Side-chain changes in a minibinder for glycine cleavage system H protein

The target is the glycine cleavage system H protein from Pseudomonadota.

Target sequence: MTTMYTNDHEWINIEDHEAATVGITHHAQDALGDVVFVDLPAVGSTFKKGDVAGVVESVKAAADLYMPVSGDVVEVNEALRADPSLANTDPLGNGWFFKVHVADMAEFEQLLDAPAYDLLVKNS

Starting minibinder: DSEDEEARLKEVALAAMKMAQREYREERASAGGSEDDEIYRRYRRRMRAYFRLYRLQLRLLRR

Backbone model:
Amino acid sequence: MTTMYTNDHEWINIEDHEAATVGITHHAQDALGDVVFVDLPAVGSTFKKGDVAGVVESVKAAADLYMPVSGDVVEVNEALRADPSLANTDPLGNGWFFKVHVADMAEFEQLLDAPAYDLLVKNS
Amino acid sequence: DSEDEEARLKEVALAAMKMAQREYREERASAGGSEDDEIYRRYRRRMRAYFRLYRLQLRLLRR
């Protein structure tokens, strides 16, 4: 299991030969405040790295959710759609957003690892 | 004062949004899968409308 991060505070996690799971970091949910709605992509949608794949709406702000890697959306978290507060209470677990089949593993390997992401958060 | 007014506005908005979330869960559970996309699209429209209204009301209150 390998977890990588974006500069926009998304995490992406891969287990060998499985679809990657995407969510937001604890830093992101803390900065957003109470999440009231998540606009997740449609299953079957194709995105390039950096495309807007969804929106997170909180009592404080709306933030775009950017695709960490190019790929096809294969699953969305229906529990999160129905209970957006999961993004606050369990952002790294049950608050996951969607799953993607990664088109280009080089894009995943170029993301921030945990030490690099921790440094990004520390400097922000 | 305006902090109390903002808190009441937030409370009312959150209650409305949580009710819509509950109604969405109930509608999905009763539909059996065949209408899921349409049920979600209606829910999405309601939630975006509530969110936009809340943000507008907050802006007007803060003037």

All structures and binding effects described here were computed, and none was measured.

1. The first design made the change Ala13→Leu in the binder's first helix, where alanine had no lasting contact with the target. Predicted affinity was lower, so the starting design was kept. The new complex could not be modelled reliably, and the contacts offered no explanation.

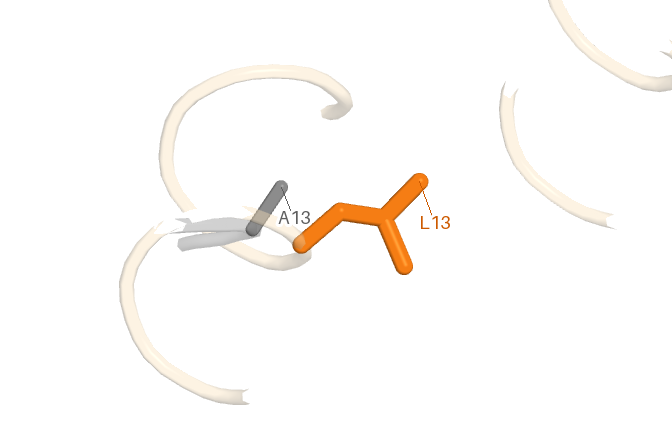
Ala13→Leu, with the old side chain gray and the new one orange; target residues, blue in close-ups, are too distant to appear here. Each close-up shows one of several predicted models, with close polar atoms joined by dashes; the text follows the consensus of the predictions, so the two can differ.

2. Two changes came together: Ser30→Ala in the first helix and Arg48→Tyr in the second. Ser30 had no steady partner, while Arg48 only grazed the target's Phe37 and Glu57. The pair was predicted to bind more tightly, and this became the best design so far. Tyr48 lay against target Phe37 and Asp39 and hydrogen-bonded to the latter. Elsewhere, binder Asp36 and Arg55 gained salt bridges to target Arg81 and Glu57 respectively, and binder Phe51 traded target Ala62 for Phe37. Ala30 made no steady contact, so tyrosine seemed the likelier contributor, but neither change was tried alone.

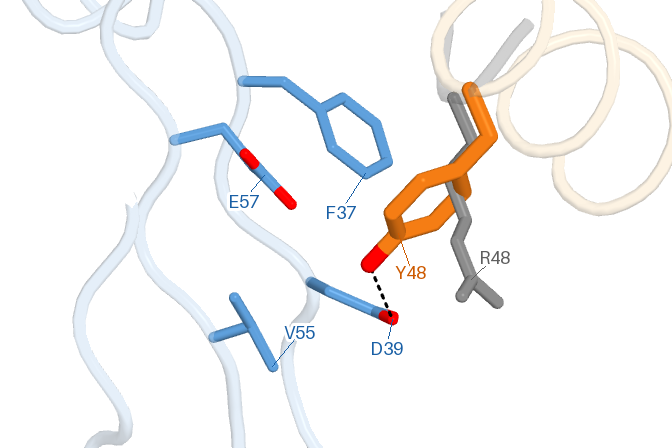
Arg48→Tyr beside target Phe37, Asp39, Val55 and Glu57.

3. Phe51→Gln replaced a second-helix ring that rested on the target's Val36, Phe37 and Glu57. Predicted affinity was far lower, and phenylalanine stayed. No trustworthy pose emerged, but a polar amide was probably a poor cover for the greasy valine and phenylalanine.

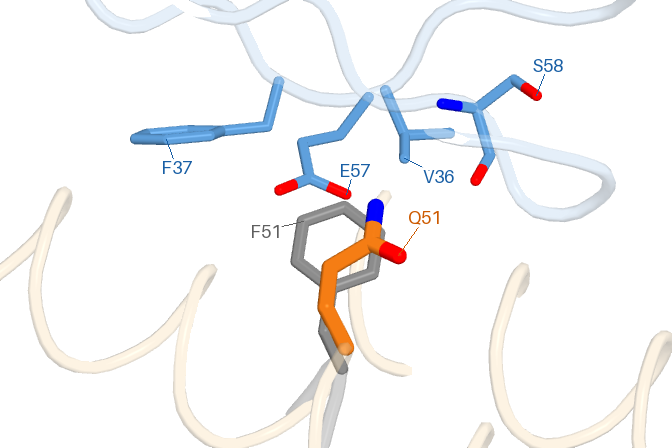
Phe51→Gln with target Val36, Phe37, Glu57 and Ser58.

4. Met19→Gly removed a first-helix side chain that had no regular contact with the target. Predicted affinity was about the same, and the change was not kept. Glycine likewise found no partner, although binder Asp36 lost its salt bridge to target Arg81.

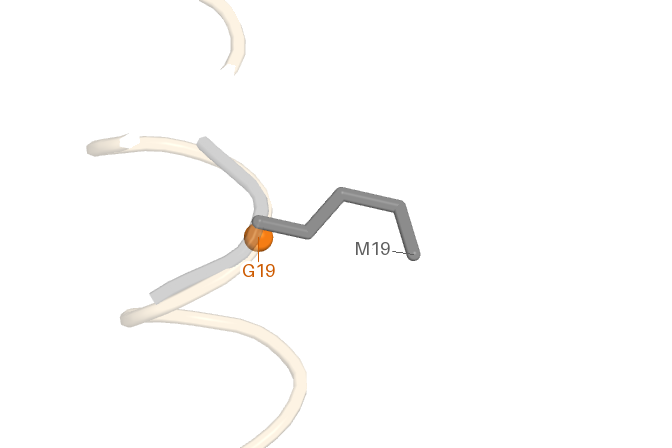
Met19→Gly, with no target residue near enough to draw.

5. The next design combined Glu35→Trp in the binder's loop with Tyr54→Ile in its second helix. Glu35 had touched target Val76 and hydrogen-bonded through its backbone to target Arg81, while Tyr54 had leaned on target Val59. This design was predicted to bind far more weakly and was dropped. It had no dependable pose, and the pairing alone could not show which change did the harm.

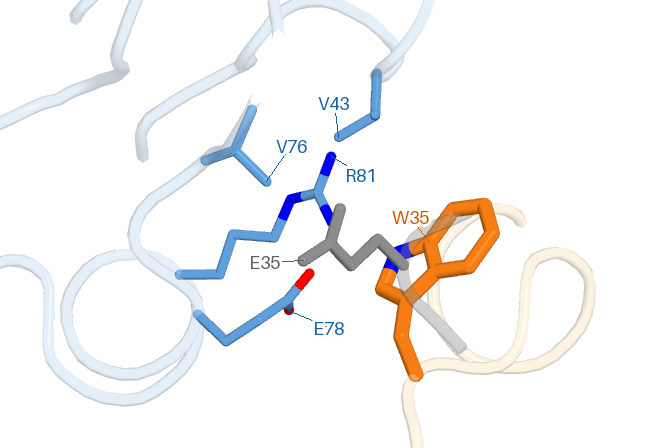
Glu35→Trp near target Val43, Val76, Glu78 and Arg81.

6. Arg44→Glu reversed a charge on the second helix, where arginine lay against target Phe37 and formed a salt bridge with target Asp39. Predicted affinity was much lower, so arginine remained. The binder's placement became uncertain. The likely cause was that an attraction to Asp39 had turned into repulsion between two acids.

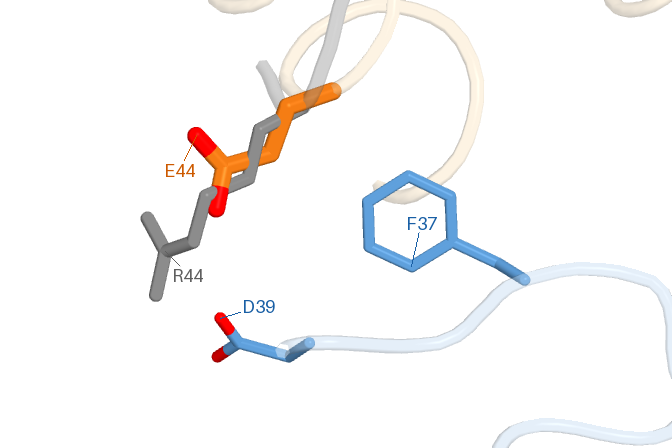
Arg44→Glu opposite target Phe37 and Asp39.

7. Tyr48→His and Phe51→His were made together. Tyr48 had contacted target Phe37 and Asp39, and Phe51 had covered target Val36, Phe37 and Glu57. With far lower predicted affinity, the design was set aside. Both histidines hydrogen-bonded to target Glu57, and His51 also to the backbone of target Ser58, but the old packing vanished, as did the salt bridges from binder Asp36 and Arg55. New polar bonds apparently could not repay those losses, though the two changes' shares were not separable.

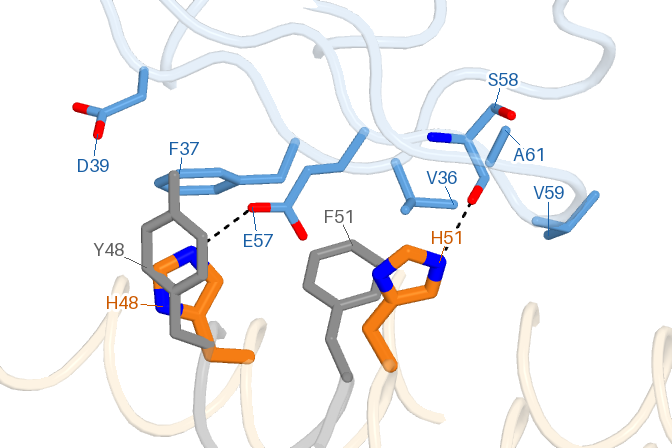
Tyr48→His and Phe51→His among target Val36, Phe37, Asp39, Glu57 and Ser58.

8. Glu35→Asp shortened the loop residue that touched target Val76 and Arg81. The result was predicted to bind more weakly, and glutamate was retained. Asp35 formed a salt bridge with target Arg81 but sat near the negative charge of target Glu78, and binder Asp36 lost its own bridge to Arg81. The loop seemed to have merely swapped bridges while giving up Val76.

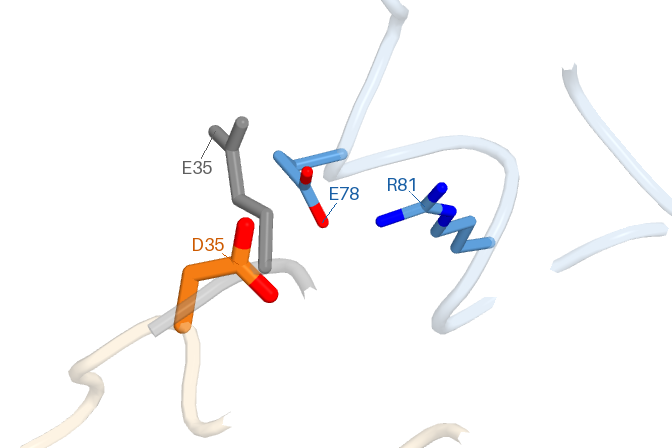
Glu35→Asp near target Glu78 and Arg81, with the old binder laid onto the new pose.

9. Asp36→Gln neutralized the neighbouring loop residue, which touched target Ala42 and paired with target Arg81. Predicted affinity was lower, and the change was discarded. Gln36 held no steady contact, though binder Tyr40 gained a hydrogen bond to the backbone of target Val38. Losing both of aspartate's contacts may have mattered, since the bridge alone had disappeared in design 4 at no evident cost.

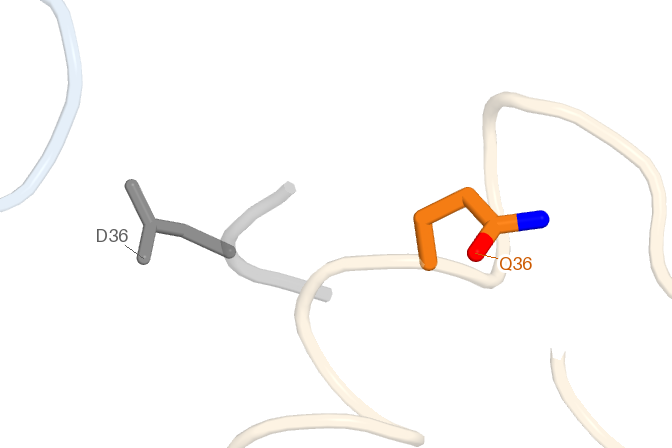
Asp36→Gln, with the old binder laid onto the new pose and no target residue close enough to draw.

10. Tyr40→Phe took the hydroxyl off a second-helix ring that sat against target Phe37 and Arg81. Predicted affinity was essentially unchanged, so the best design so far stood. Phenylalanine kept both contacts, although a few others lapsed elsewhere, suggesting that the hydroxyl added little.

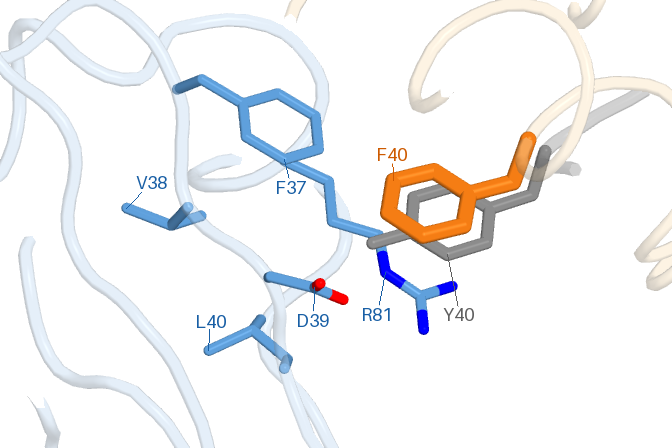
Tyr40→Phe with target Phe37, Val38, Asp39, Leu40 and Arg81.

11. Glu35→Trp was now made alone, again replacing the loop's contact with target Val76 and Arg81. The design was predicted to bind much more weakly and was not kept. It gave no reliable pose, but showed that tryptophan was enough for a loss like that of design 5, leaving the effect of Tyr54→Ile unknown. Given the aspartate result, this position may have needed both glutamate's reach and its charge.

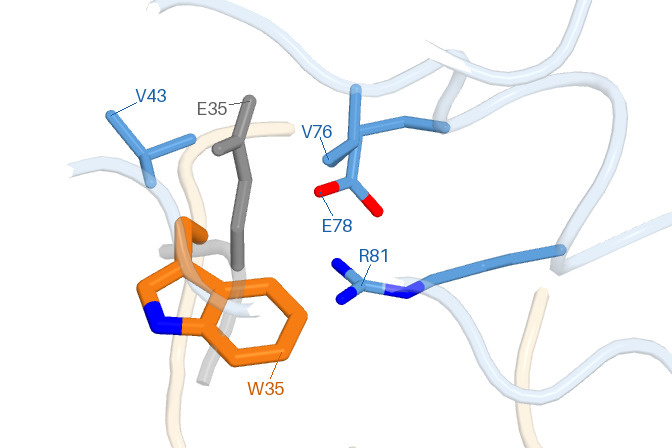
Glu35→Trp alongside target Val43, Val76, Glu78 and Arg81.

12. Tyr40→Trp enlarged the ring lying against target Phe37 and Arg81. Predicted affinity was higher, making this the best design so far. Trp40 kept the same partners, and binder Glu35 took over the Arg81 salt bridge from Asp36 while moving against target Glu78. Binder Met17 lost contact with target Val36, and binder Tyr24 lost its hydrogen bond to Glu78. Since phenylalanine had only matched tyrosine, tryptophan's broader surface was a plausible reason for the gain.

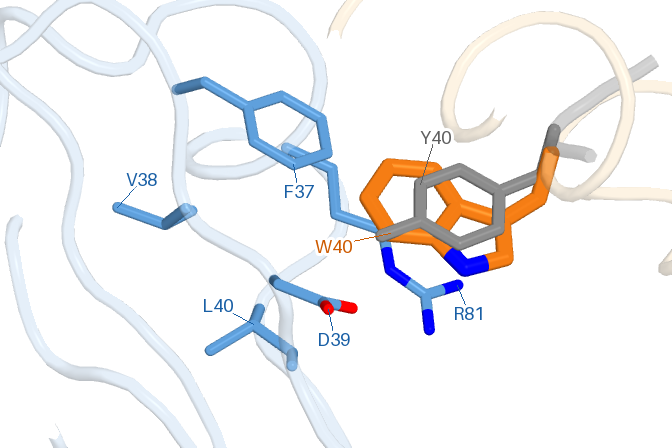
Tyr40→Trp with target Phe37, Val38, Asp39, Leu40 and Arg81.

13. Ser2→Gln altered the start of the first helix, where serine had no stable target contact. Predicted affinity stayed about level, and serine was kept. Glutamine did not engage the target either, though binder Met47 picked up a contact with target Val36.

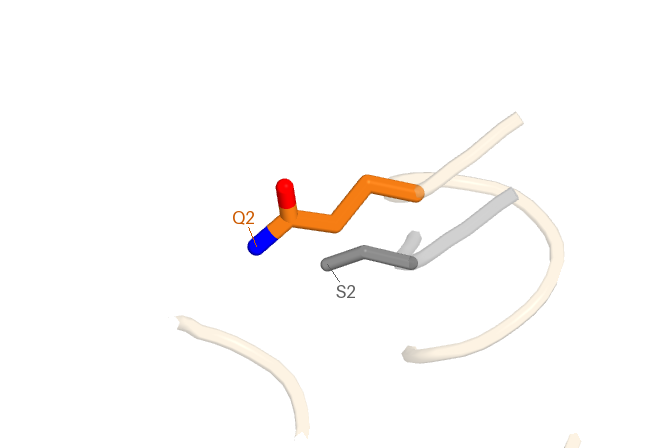
Ser2→Gln, with no target residue within drawing distance.

14. Met47→Gln put an amide in place of a second-helix methionine resting on target Phe37. Predicted affinity was far lower, and the change was rejected. Gln47 still touched Phe37 and added a hydrogen bond to the backbone of target Val36, but the binder shifted, and its Arg28 and Glu35 no longer lay against target Glu78. As at position 51, a polar group probably suited this hydrophobic patch poorly.

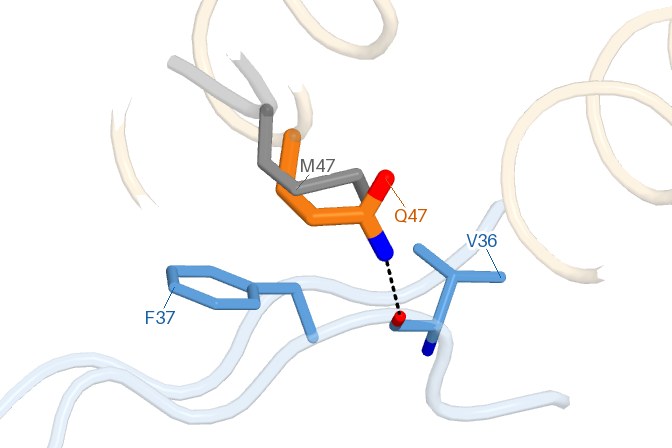
Met47→Gln beside target Val36 and Phe37.

15. Arg25→Met in the first helix was paired with Tyr43→Phe in the second. Arg25 had touched target Ala82 and hydrogen-bonded to its backbone, and Tyr43 had rested on target Phe37. The pair was predicted to bind far more weakly, and neither change was carried forward. Both removed hydrogen-bonding groups, but without a credible pose or separate tests, the cause remained open.

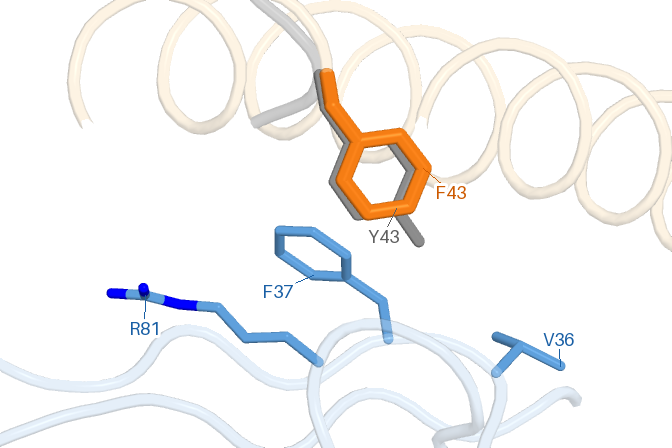
Tyr43→Phe near target Val36, Phe37 and Arg81.

16. Phe51→Ile placed a branched aliphatic side chain where the ring had met target Val36, Phe37 and Glu57. This design was predicted to bind more tightly and was kept. Ile51 held on to Val36 and Glu57 but not Phe37. Binder Met17 regained target Val36, and binder Tyr24 and Tyr43 hydrogen-bonded to target Glu78 and the Arg81 backbone respectively, while binder Arg28 and Glu35 lost contacts. Together with the glutamine and histidine designs, this suggested that the position needed hydrophobicity more than a ring, and that a smaller group let the helices settle better.

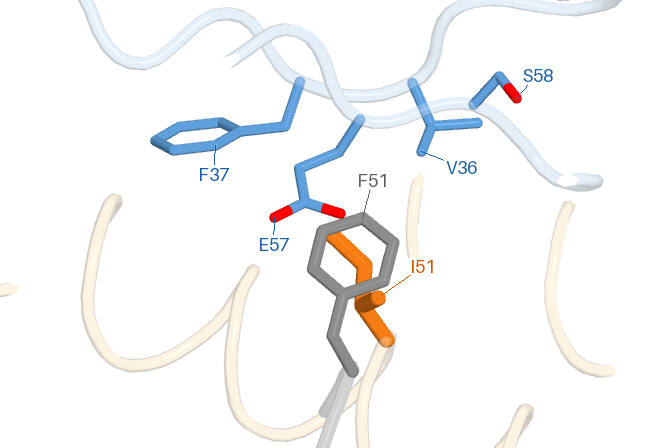
Phe51→Ile with target Val36, Phe37, Glu57 and Ser58.

Design 16 was the best overall, carrying Ser30→Ala, Tyr40→Trp, Arg48→Tyr and Phe51→Ile. Its predicted affinity was far higher than the starting design's, and its interface was modelled with confidence.

Final sequence: DSEDEEARLKEVALAAMKMAQREYREERAAAGGSEDDEIWRRYRRRMYAYIRLYRLQLRLLRR

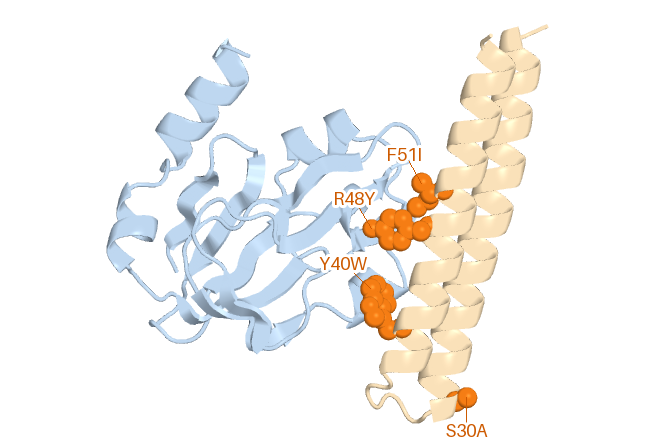
The final complex, with the target pale blue, the binder pale orange and side chains that differ from the start as orange spheres.

For this target, the predictions favored a hydrophobic cover over its Val36 and Phe37, supplied mainly by the binder's second helix: a large aromatic at 40, tyrosines at 43 and 48, methionine at 47 and a compact nonpolar side chain at 51. At the edge, binder Arg44 and Arg55 matched the negative charges of target Asp39 and Glu57. On the first helix, Gln21, Tyr24 and Arg25 hydrogen-bonded to target Val36, Glu78 and Ala82, though none was changed alone. In the binder's loop, the predictions preferred glutamate at 35 and aspartate at 36.

The choices to avoid were an acid facing target Asp39, tryptophan at binder position 35, leucine at 13, and polar replacements at 47 or 51, which came with lower predicted affinity even when they added hydrogen bonds.